Student: The target is an unannotated protein from an Actinomycetes bacterium, possibly a single domain of it: MIDMDAPQVAMQRGKELSEKLRAVNGVVEVRGKGLLLAAELKPELDAKKIASQLLDQGLIVNGVTSHALRLAPPLTVSSAEIDEAISIIKQVVQ

The starting binder is a nanobody, numbered sequentially along its chain: DVQLVESGGGLVQAGGSLRVSCAASGRTSSIHAMGWFRQAPGKEREFVAAIIWSNGITYYADSVKGRFTISRDSAKNTVYLQMNSLKPEDTAVYYCAAATNPFGILVRFQSSYAYWGQGTQVTVSS

Co-folded model of the target and the binder:
């Protein structure tokens, strides 16, 4: 039973992740709702290569489209985990 | 649901080796990554190693790099942790974990894993 306002926390974490993704140099748009997000990359970036590089760092994303990375973290994701994921994305994308 | 059962723990002298196993059953096709975590008495559970199920890429905590090896046997739905050059500080309950979320997970974080085993005790004597 969800009894800790988990849907509201998940929406708040989704907003947090979306805002931080938009701040990454190389990300031009973030689409989606809640924790189901797609980060649209600059056209010169190769999303499949970037997804492979993120995987090497232990971050699993879906980069099957040529220009976007898809993220769907677990509902229990924390702000600290979001910050670590953003740090890894910056290292690879920038 | 996924069920995870660890085995192979025990008592070993410092410098020795031990191999622990984790057998997965149930909806094993939903597993995207498996990992090992450990918890010593009075300490927080910490990441040890992880493997991506589809491509076999592995990750290790700095404290175990070069000494521990994670591997899998896909036919048996089993993940292994080979622990060499064991130290007393490796003494802990070792937990197997499975991640079923396909994207946006960090393999070293506990929150990435939805299913956990009961743990197996590893004790390293000096």

Tutor: Every structure and binding outcome here is a prediction from a modelled interface, not a measurement.

Student: The first round is F103I, in the binder's CDR3 loop. F103 rests against target V61, N62, L71 and A72. Tell me if the swap compromises binding.

Tutor: No, predicted binding is intact, and the starting design remains the current lead. I103 keeps those contacts and adds target R70, which suggests that this site doesn't need an aromatic ring.

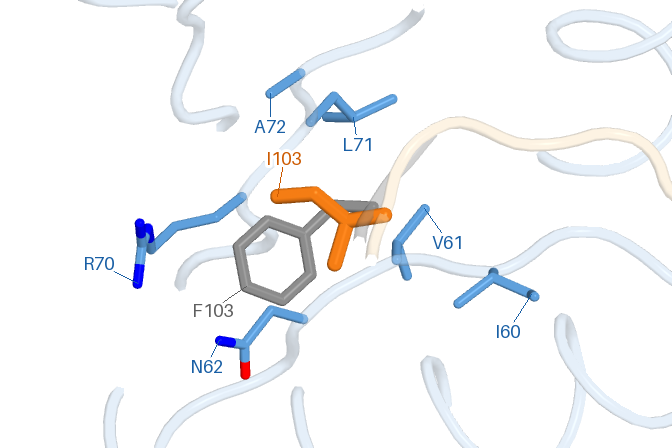
F103I, with the old side chain in gray, the new one in orange, and target I60, V61, N62, R70, L71 and A72 in blue. Here and below, any dashes link polar atoms that lie close in one sampled model; the description keeps to bonds found in a majority of the models.

Student: Any binding benefit from L106F? This CDR3 leucine lies against target L59, E84 and A85.

Tutor: No predicted benefit and no harm, so L106 stays. The phenylalanine touches target G58, L59, E84 and I88, while binder I52 loses target L55. A larger hydrophobic group seems to fit, but only trades contacts.

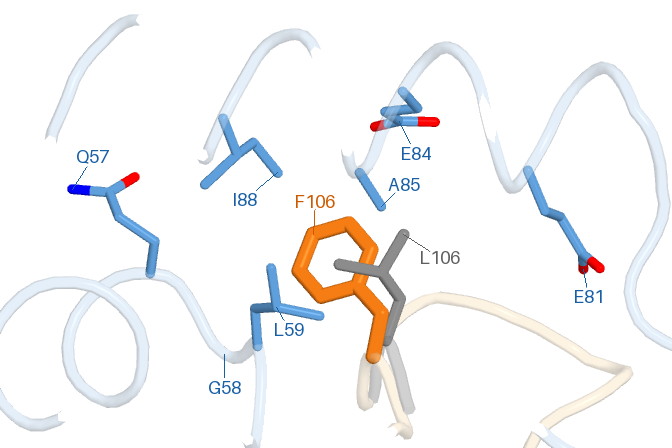
L106F beside target G58, L59, E84, A85 and I88.

Student: Q110, also in CDR3, has no steady contact with the target. Does Q110E improve affinity?

Tutor: No, computed affinity is steady, and the swap isn't kept. The glutamate finds no lasting partner either, so its charge probably sits too far away to matter.

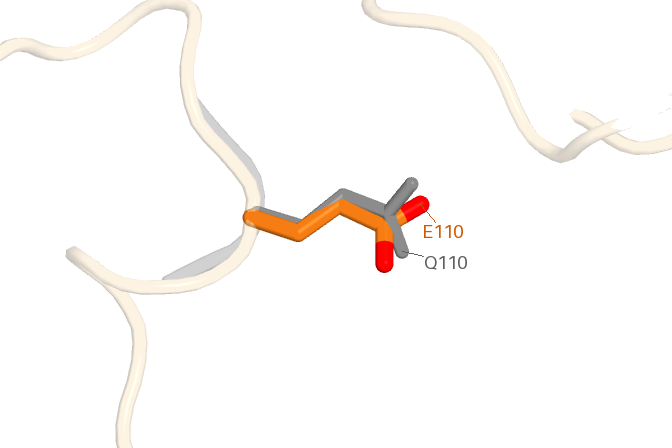
Q110E, with no target residue near enough to be drawn.

Student: Is F103T likely to strengthen binding? It replaces the ring that lies on target V61, N62, L71 and A72.

Tutor: Yes, the prediction is stronger, and this becomes the current lead. T103 keeps those contacts, adds target R70, and hydrogen bonds to the backbone of N62 and R70. Its own backbone pairs with target A72, and binder V107 gains target I60. Isoleucine also reaches R70, without benefit, so the likely advantage is threonine's small size and its hydroxyl, which can satisfy exposed backbone groups.

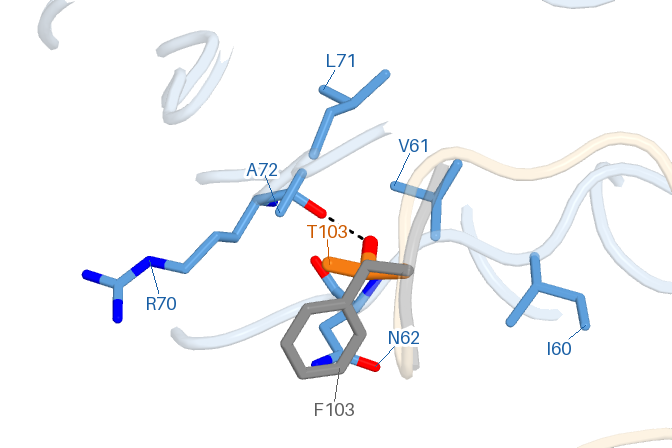
F103T among target V61, N62, R70, L71 and A72.

Student: Next is I105Y in CDR3. I105 pairs backbone to backbone with target I60 and leans on I60 and P74. Tell me if this compromises binding.

Tutor: It doesn't; it strengthens predicted binding, and Y105 joins T103 in the current lead. The tyrosine keeps both interactions with I60, though not the P74 contact. Binder Y59 now reaches target I60 and binder R108 forms a salt bridge with target E84, while binder I52 loses target L55. The gain may come from how the neighbours settle around the larger ring.

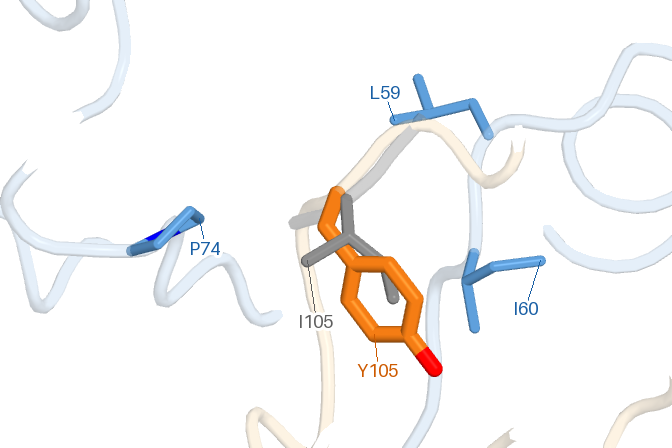
I105Y next to target L59, I60 and P74.

Student: Any binding benefit from H32L? That histidine, in CDR1, makes no stable target contact.

Tutor: No benefit and no harm in the prediction, so H32 stays. L32 reaches target L55 and the binder shifts. Binder I52 moves from target I60 to L55, binder N55 and Y59 hydrogen bond to target D56, and Y59 lets go of L55. The gains and losses appear to cancel.

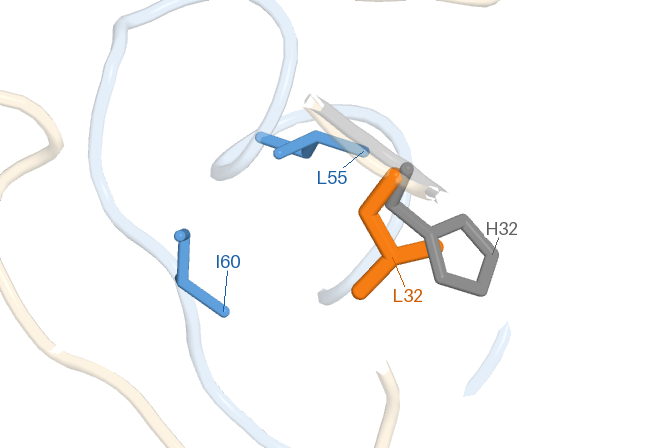
H32L near target L55 and I60, with the old binder laid onto the new pose.

Student: V107 in CDR3 makes a backbone hydrogen bond with target G58 and sits against G58 and I60. Does V107N improve affinity?

Tutor: No, predicted affinity drops sharply, and V107 stays. The binder can no longer be placed reliably, so there are no new contacts to read. A polar amide is probably a poor partner for the hydrophobic side chain of I60.

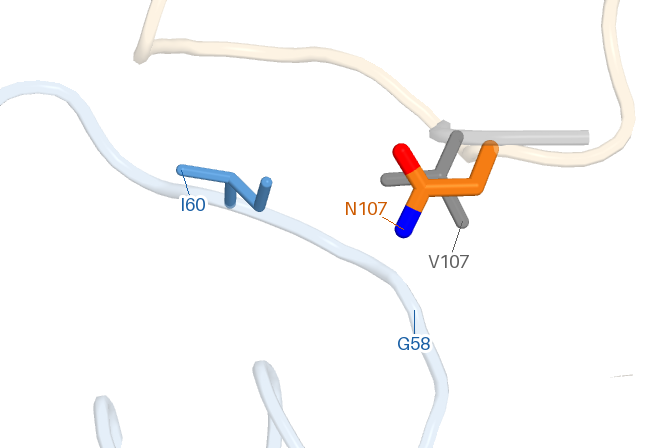
V107N with target G58 and I60.

Student: Is Y105T likely to strengthen binding? Binder Y105 rests on target I60 and pairs with its backbone.

Tutor: No, it is expected to weaken it greatly, so Y105 stays. T105 keeps the backbone bond but touches target P73 instead of resting on I60. Binder Y59 also loses I60, although binder I52 regains target L55. Isoleucine and tyrosine both cover I60, and threonine may be too small and polar to do so.

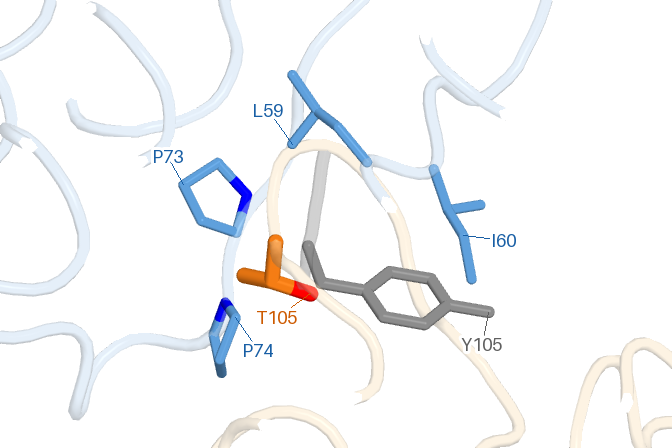
Y105T beside target L59, I60, P73 and P74.

Student: This round combines Y59D in CDR2 with N101T and T103N in CDR3. Y59 touches target L55, G58 and I60 and bonds to the L55 backbone. N101 bonds to the backbone of target A72 and touches P74, while T103 bonds to target N62, R70 and A72. Tell me if the set compromises binding.

Tutor: Yes, predicted binding is badly compromised, and none is kept. D59 has no steady contact, T101 only grazes A72 and P74, and N103 retains a hydrogen bond only to A72. Binder I52 and I57 pick up target L55 and D56, respectively. All three swapped sites lose interactions, so the blame can't be assigned to one.

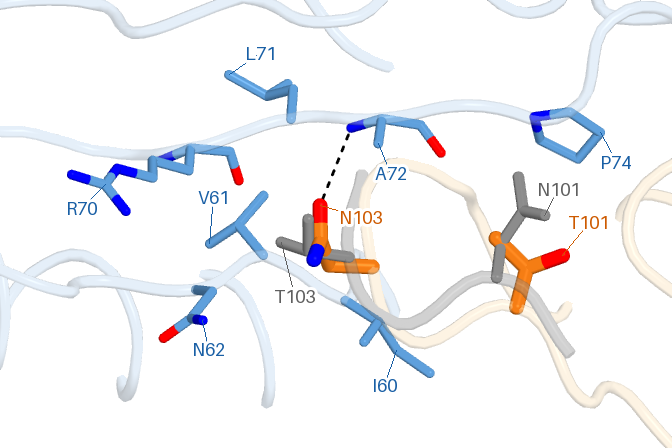
T103N and N101T near target I60, V61, N62, R70, L71, A72 and P74.

Student: Any binding benefit from I57N and Y59F in CDR2, together with P102S in CDR3? I57 has no steady contact, Y59 holds target L55, G58 and I60, and the backbone of P102 bonds to target N62.

Tutor: None. The set is a predicted liability and is dropped. N57 gains a hydrogen bond to the backbone of target D56, but F59 touches only target Q57 and G58, and S102 merely brushes N62. Removing the tyrosine hydroxyl plausibly costs the bond to L55, though this round doesn't isolate that effect.

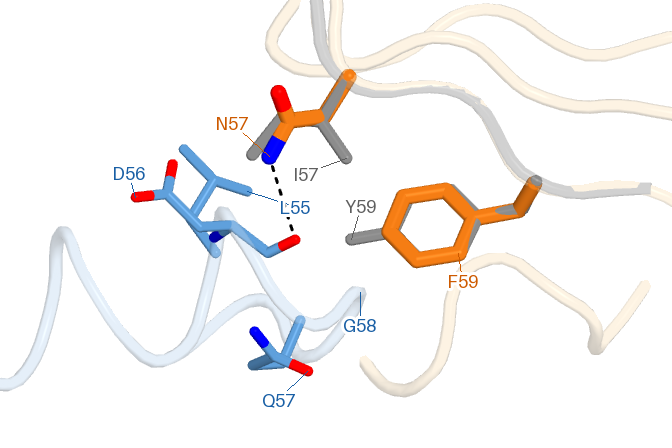
Y59F and I57N by target L55, D56, Q57 and G58, with the old binder laid onto the new pose.

Student: Now come S54G in CDR2 and N101V and P102K in CDR3. S54 has no stable contact, N101 bonds to target A72 and touches P74, and P102 has its backbone bond to target N62. Do they improve affinity?

Tutor: Yes, modelled affinity improves, and all three enter the current lead. V101 gives up the hydrogen bond and lies against target P73 and P74. K102 keeps the backbone bond, G54 makes no steady contact, and binder R108 loses its salt bridge to target E84. Valine may suit the nonpolar proline rings, but the credit belongs to the set.

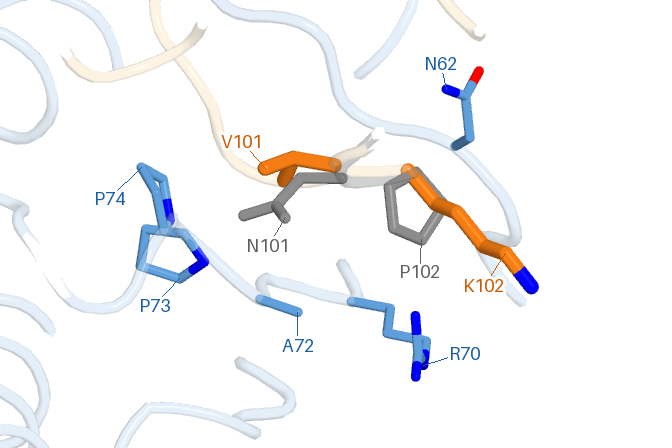
N101V and P102K alongside target N62, R70, A72, P73 and P74.

Student: Is H32L likely to strengthen binding in this new background? Binder H32 still has no steady partner.

Tutor: No, here it is predicted to weaken it, so H32 stays. L32 again meets target L55 and the pose shifts, with binder I52 leaving target I60 for L55 and binder N55 bonding to target D56. Binder Y59 again loses L55, but now bonds to the backbone of target Q57. These similar contacts don't clearly explain why a previously neutral swap now costs something.

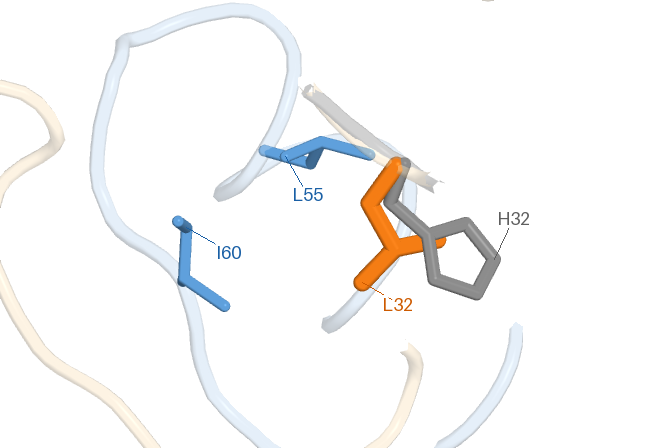
H32L with target L55 and I60, the old binder superimposed on the new pose.

Student: F109 in CDR3 lies against E81 and E84 on a target helix. Tell me if F109I compromises binding.

Tutor: Yes, predicted binding is severely compromised, and F109 stays. I109 touches only E81, and the binder shifts. Its I52 and Y59 lose target I60, and Y59 stops resting on L55, despite new CDR2 contacts with target L55 and D56. The broad ring may steady the pose by covering the carbon stems of both glutamates.

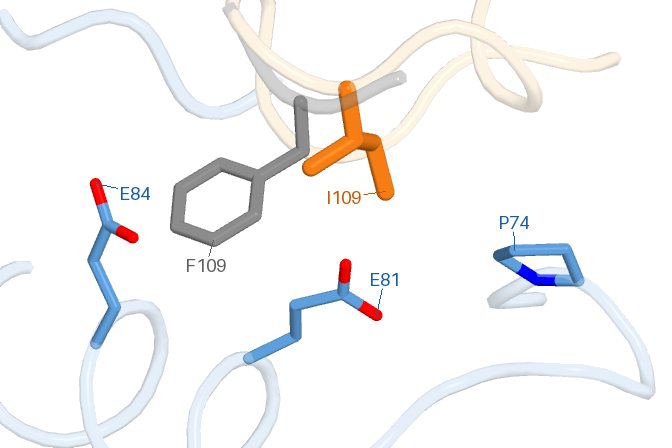
F109I near target P74, E81 and E84.

Student: Any binding benefit from I52E? This CDR2 isoleucine touches target I60.

Tutor: None. It's a large predicted liability, so I52 stays. No dependable bound arrangement emerges. The likely problem is the cost of burying a charge against hydrophobic I60.

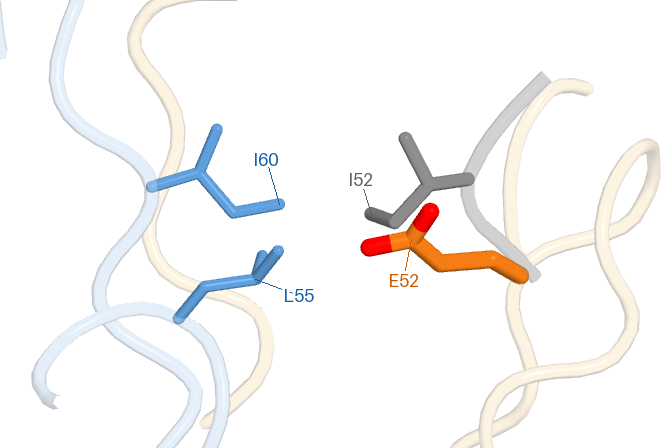
I52E beside target L55 and I60.

Student: Next are V107I, R108W and F109N, all in CDR3. V107 contacts target G58 and I60, R108 now has no steady partner, and F109 covers target E81 and E84. Does the combination improve affinity?

Tutor: No, computed affinity is steady, and the current lead stands. I107 keeps valine's interactions, and N109 touches only E81, which binder L106 loses. W108 spreads over target Q57, G58, E84 and I88 and hydrogen bonds to E84. The tryptophan may make up for the ring lost at 109, though it isn't tested alone.

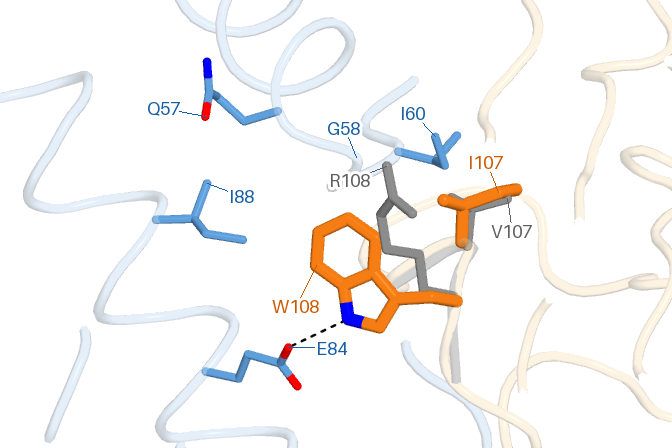
R108W and V107I among target Q57, G58, I60, E84 and I88.

Student: Is S111H likely to strengthen binding? This CDR3 serine hydrogen bonds to target E81.

Tutor: No, it is expected to weaken it greatly, and S111 stays. H111 touches target P74 and T76 instead. Binder Y59 no longer rests on target L55 and I60, and binder F109 loses target E84. A small hydroxyl seems to fit beside the E81 carboxylate where a bulky ring can't.

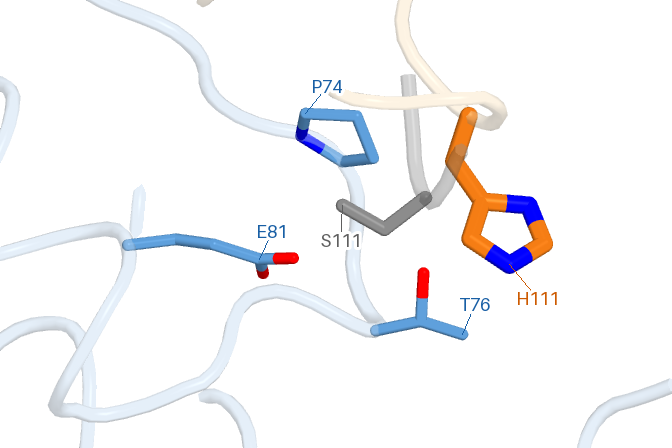
S111H with target P74, T76 and E81.

Student: Binder L106 now nestles against target L59, E81, E84 and A85. Tell me if L106N compromises binding.

Tutor: Yes, modelled binding suffers heavily, so L106 stays. N106 only skims target Q57, G58, L59 and I88. Asparagine is close to leucine in size, and phenylalanine is tolerated in the starting design, so hydrophobic character is probably what counts.

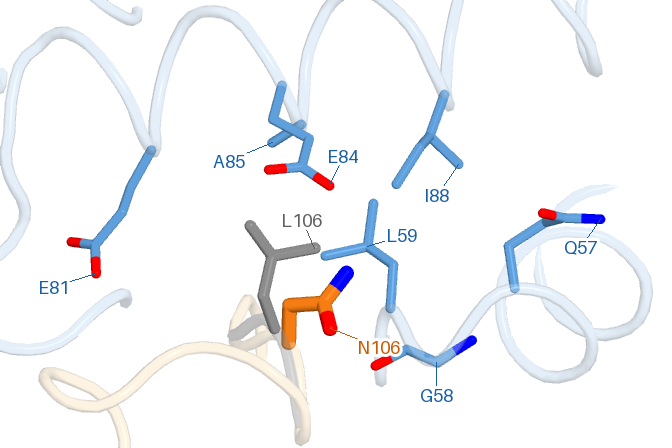
L106N near target Q57, G58, L59, E81, E84, A85 and I88.

Student: Any binding benefit from Y59S? Binder Y59 bonds to the backbone of target L55 and lies across L55, G58 and I60.

Tutor: None. It's a predicted liability and isn't kept. S59 has no steady contact, although binder T103 regains target V61. Serine has a hydroxyl but presumably lacks the reach. The losing sets containing Y59D and Y59F also fit a preference for tyrosine here.

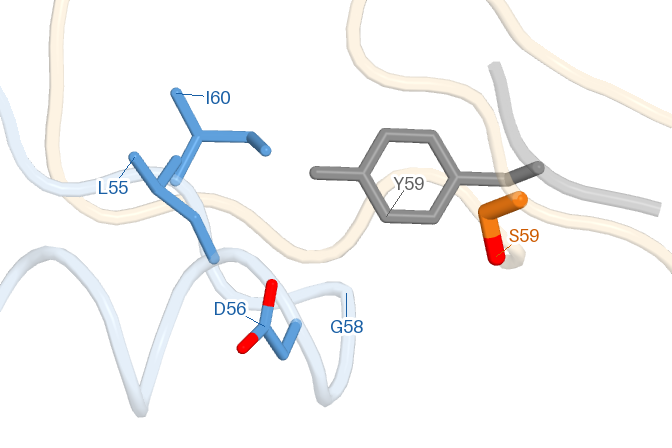
Y59S beside target L55, D56, G58 and I60.

Student: Which design comes out best overall?

Tutor: The one carrying S54G, N101V, P102K, F103T and I105Y. It is predicted to bind far better than the start, with a confidently modelled interface: DVQLVESGGGLVQAGGSLRVSCAASGRTSSIHAMGWFRQAPGKEREFVAAIIWGNGITYYADSVKGRFTISRDSAKNTVYLQMNSLKPEDTAVYYCAAATVKTGYLVRFQSSYAYWGQGTQVTVSS

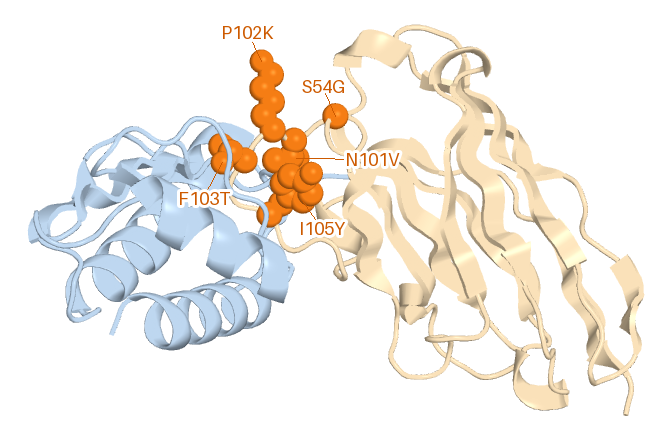
The whole final complex, with the target in pale blue, the binder in pale orange, and side chains that differ from the start as orange spheres.

Student: What does this target want from a binder?

Tutor: The predictions favor a CDR3 that pairs with exposed target backbone: binder G104 and Y105 with I60, V107 with G58, and T103 with A72. Threonine does best of the residues tried at 103, where it also bonds to the backbone of target N62 and R70.

Around that, they favor nonpolar cover for target I60 from binder I52, Y59, Y105 and V107, with Y59 also bonding to target L55. Toward the target helix bearing E81 and E84, they favor a hydrophobic residue at binder 106, an aromatic ring at 109 unless a neighbour perhaps compensates, and a small hydrogen bond donor at 111. Valine at 101, against the target's prolines, is favored as part of a set.

They argue against polar or charged replacements at binder 52, 106 and 107, short side chains at 59 and 105, and bulk at 111. New contacts that come with a shifted pose bring no predicted gain when the hold on target I60 loosens.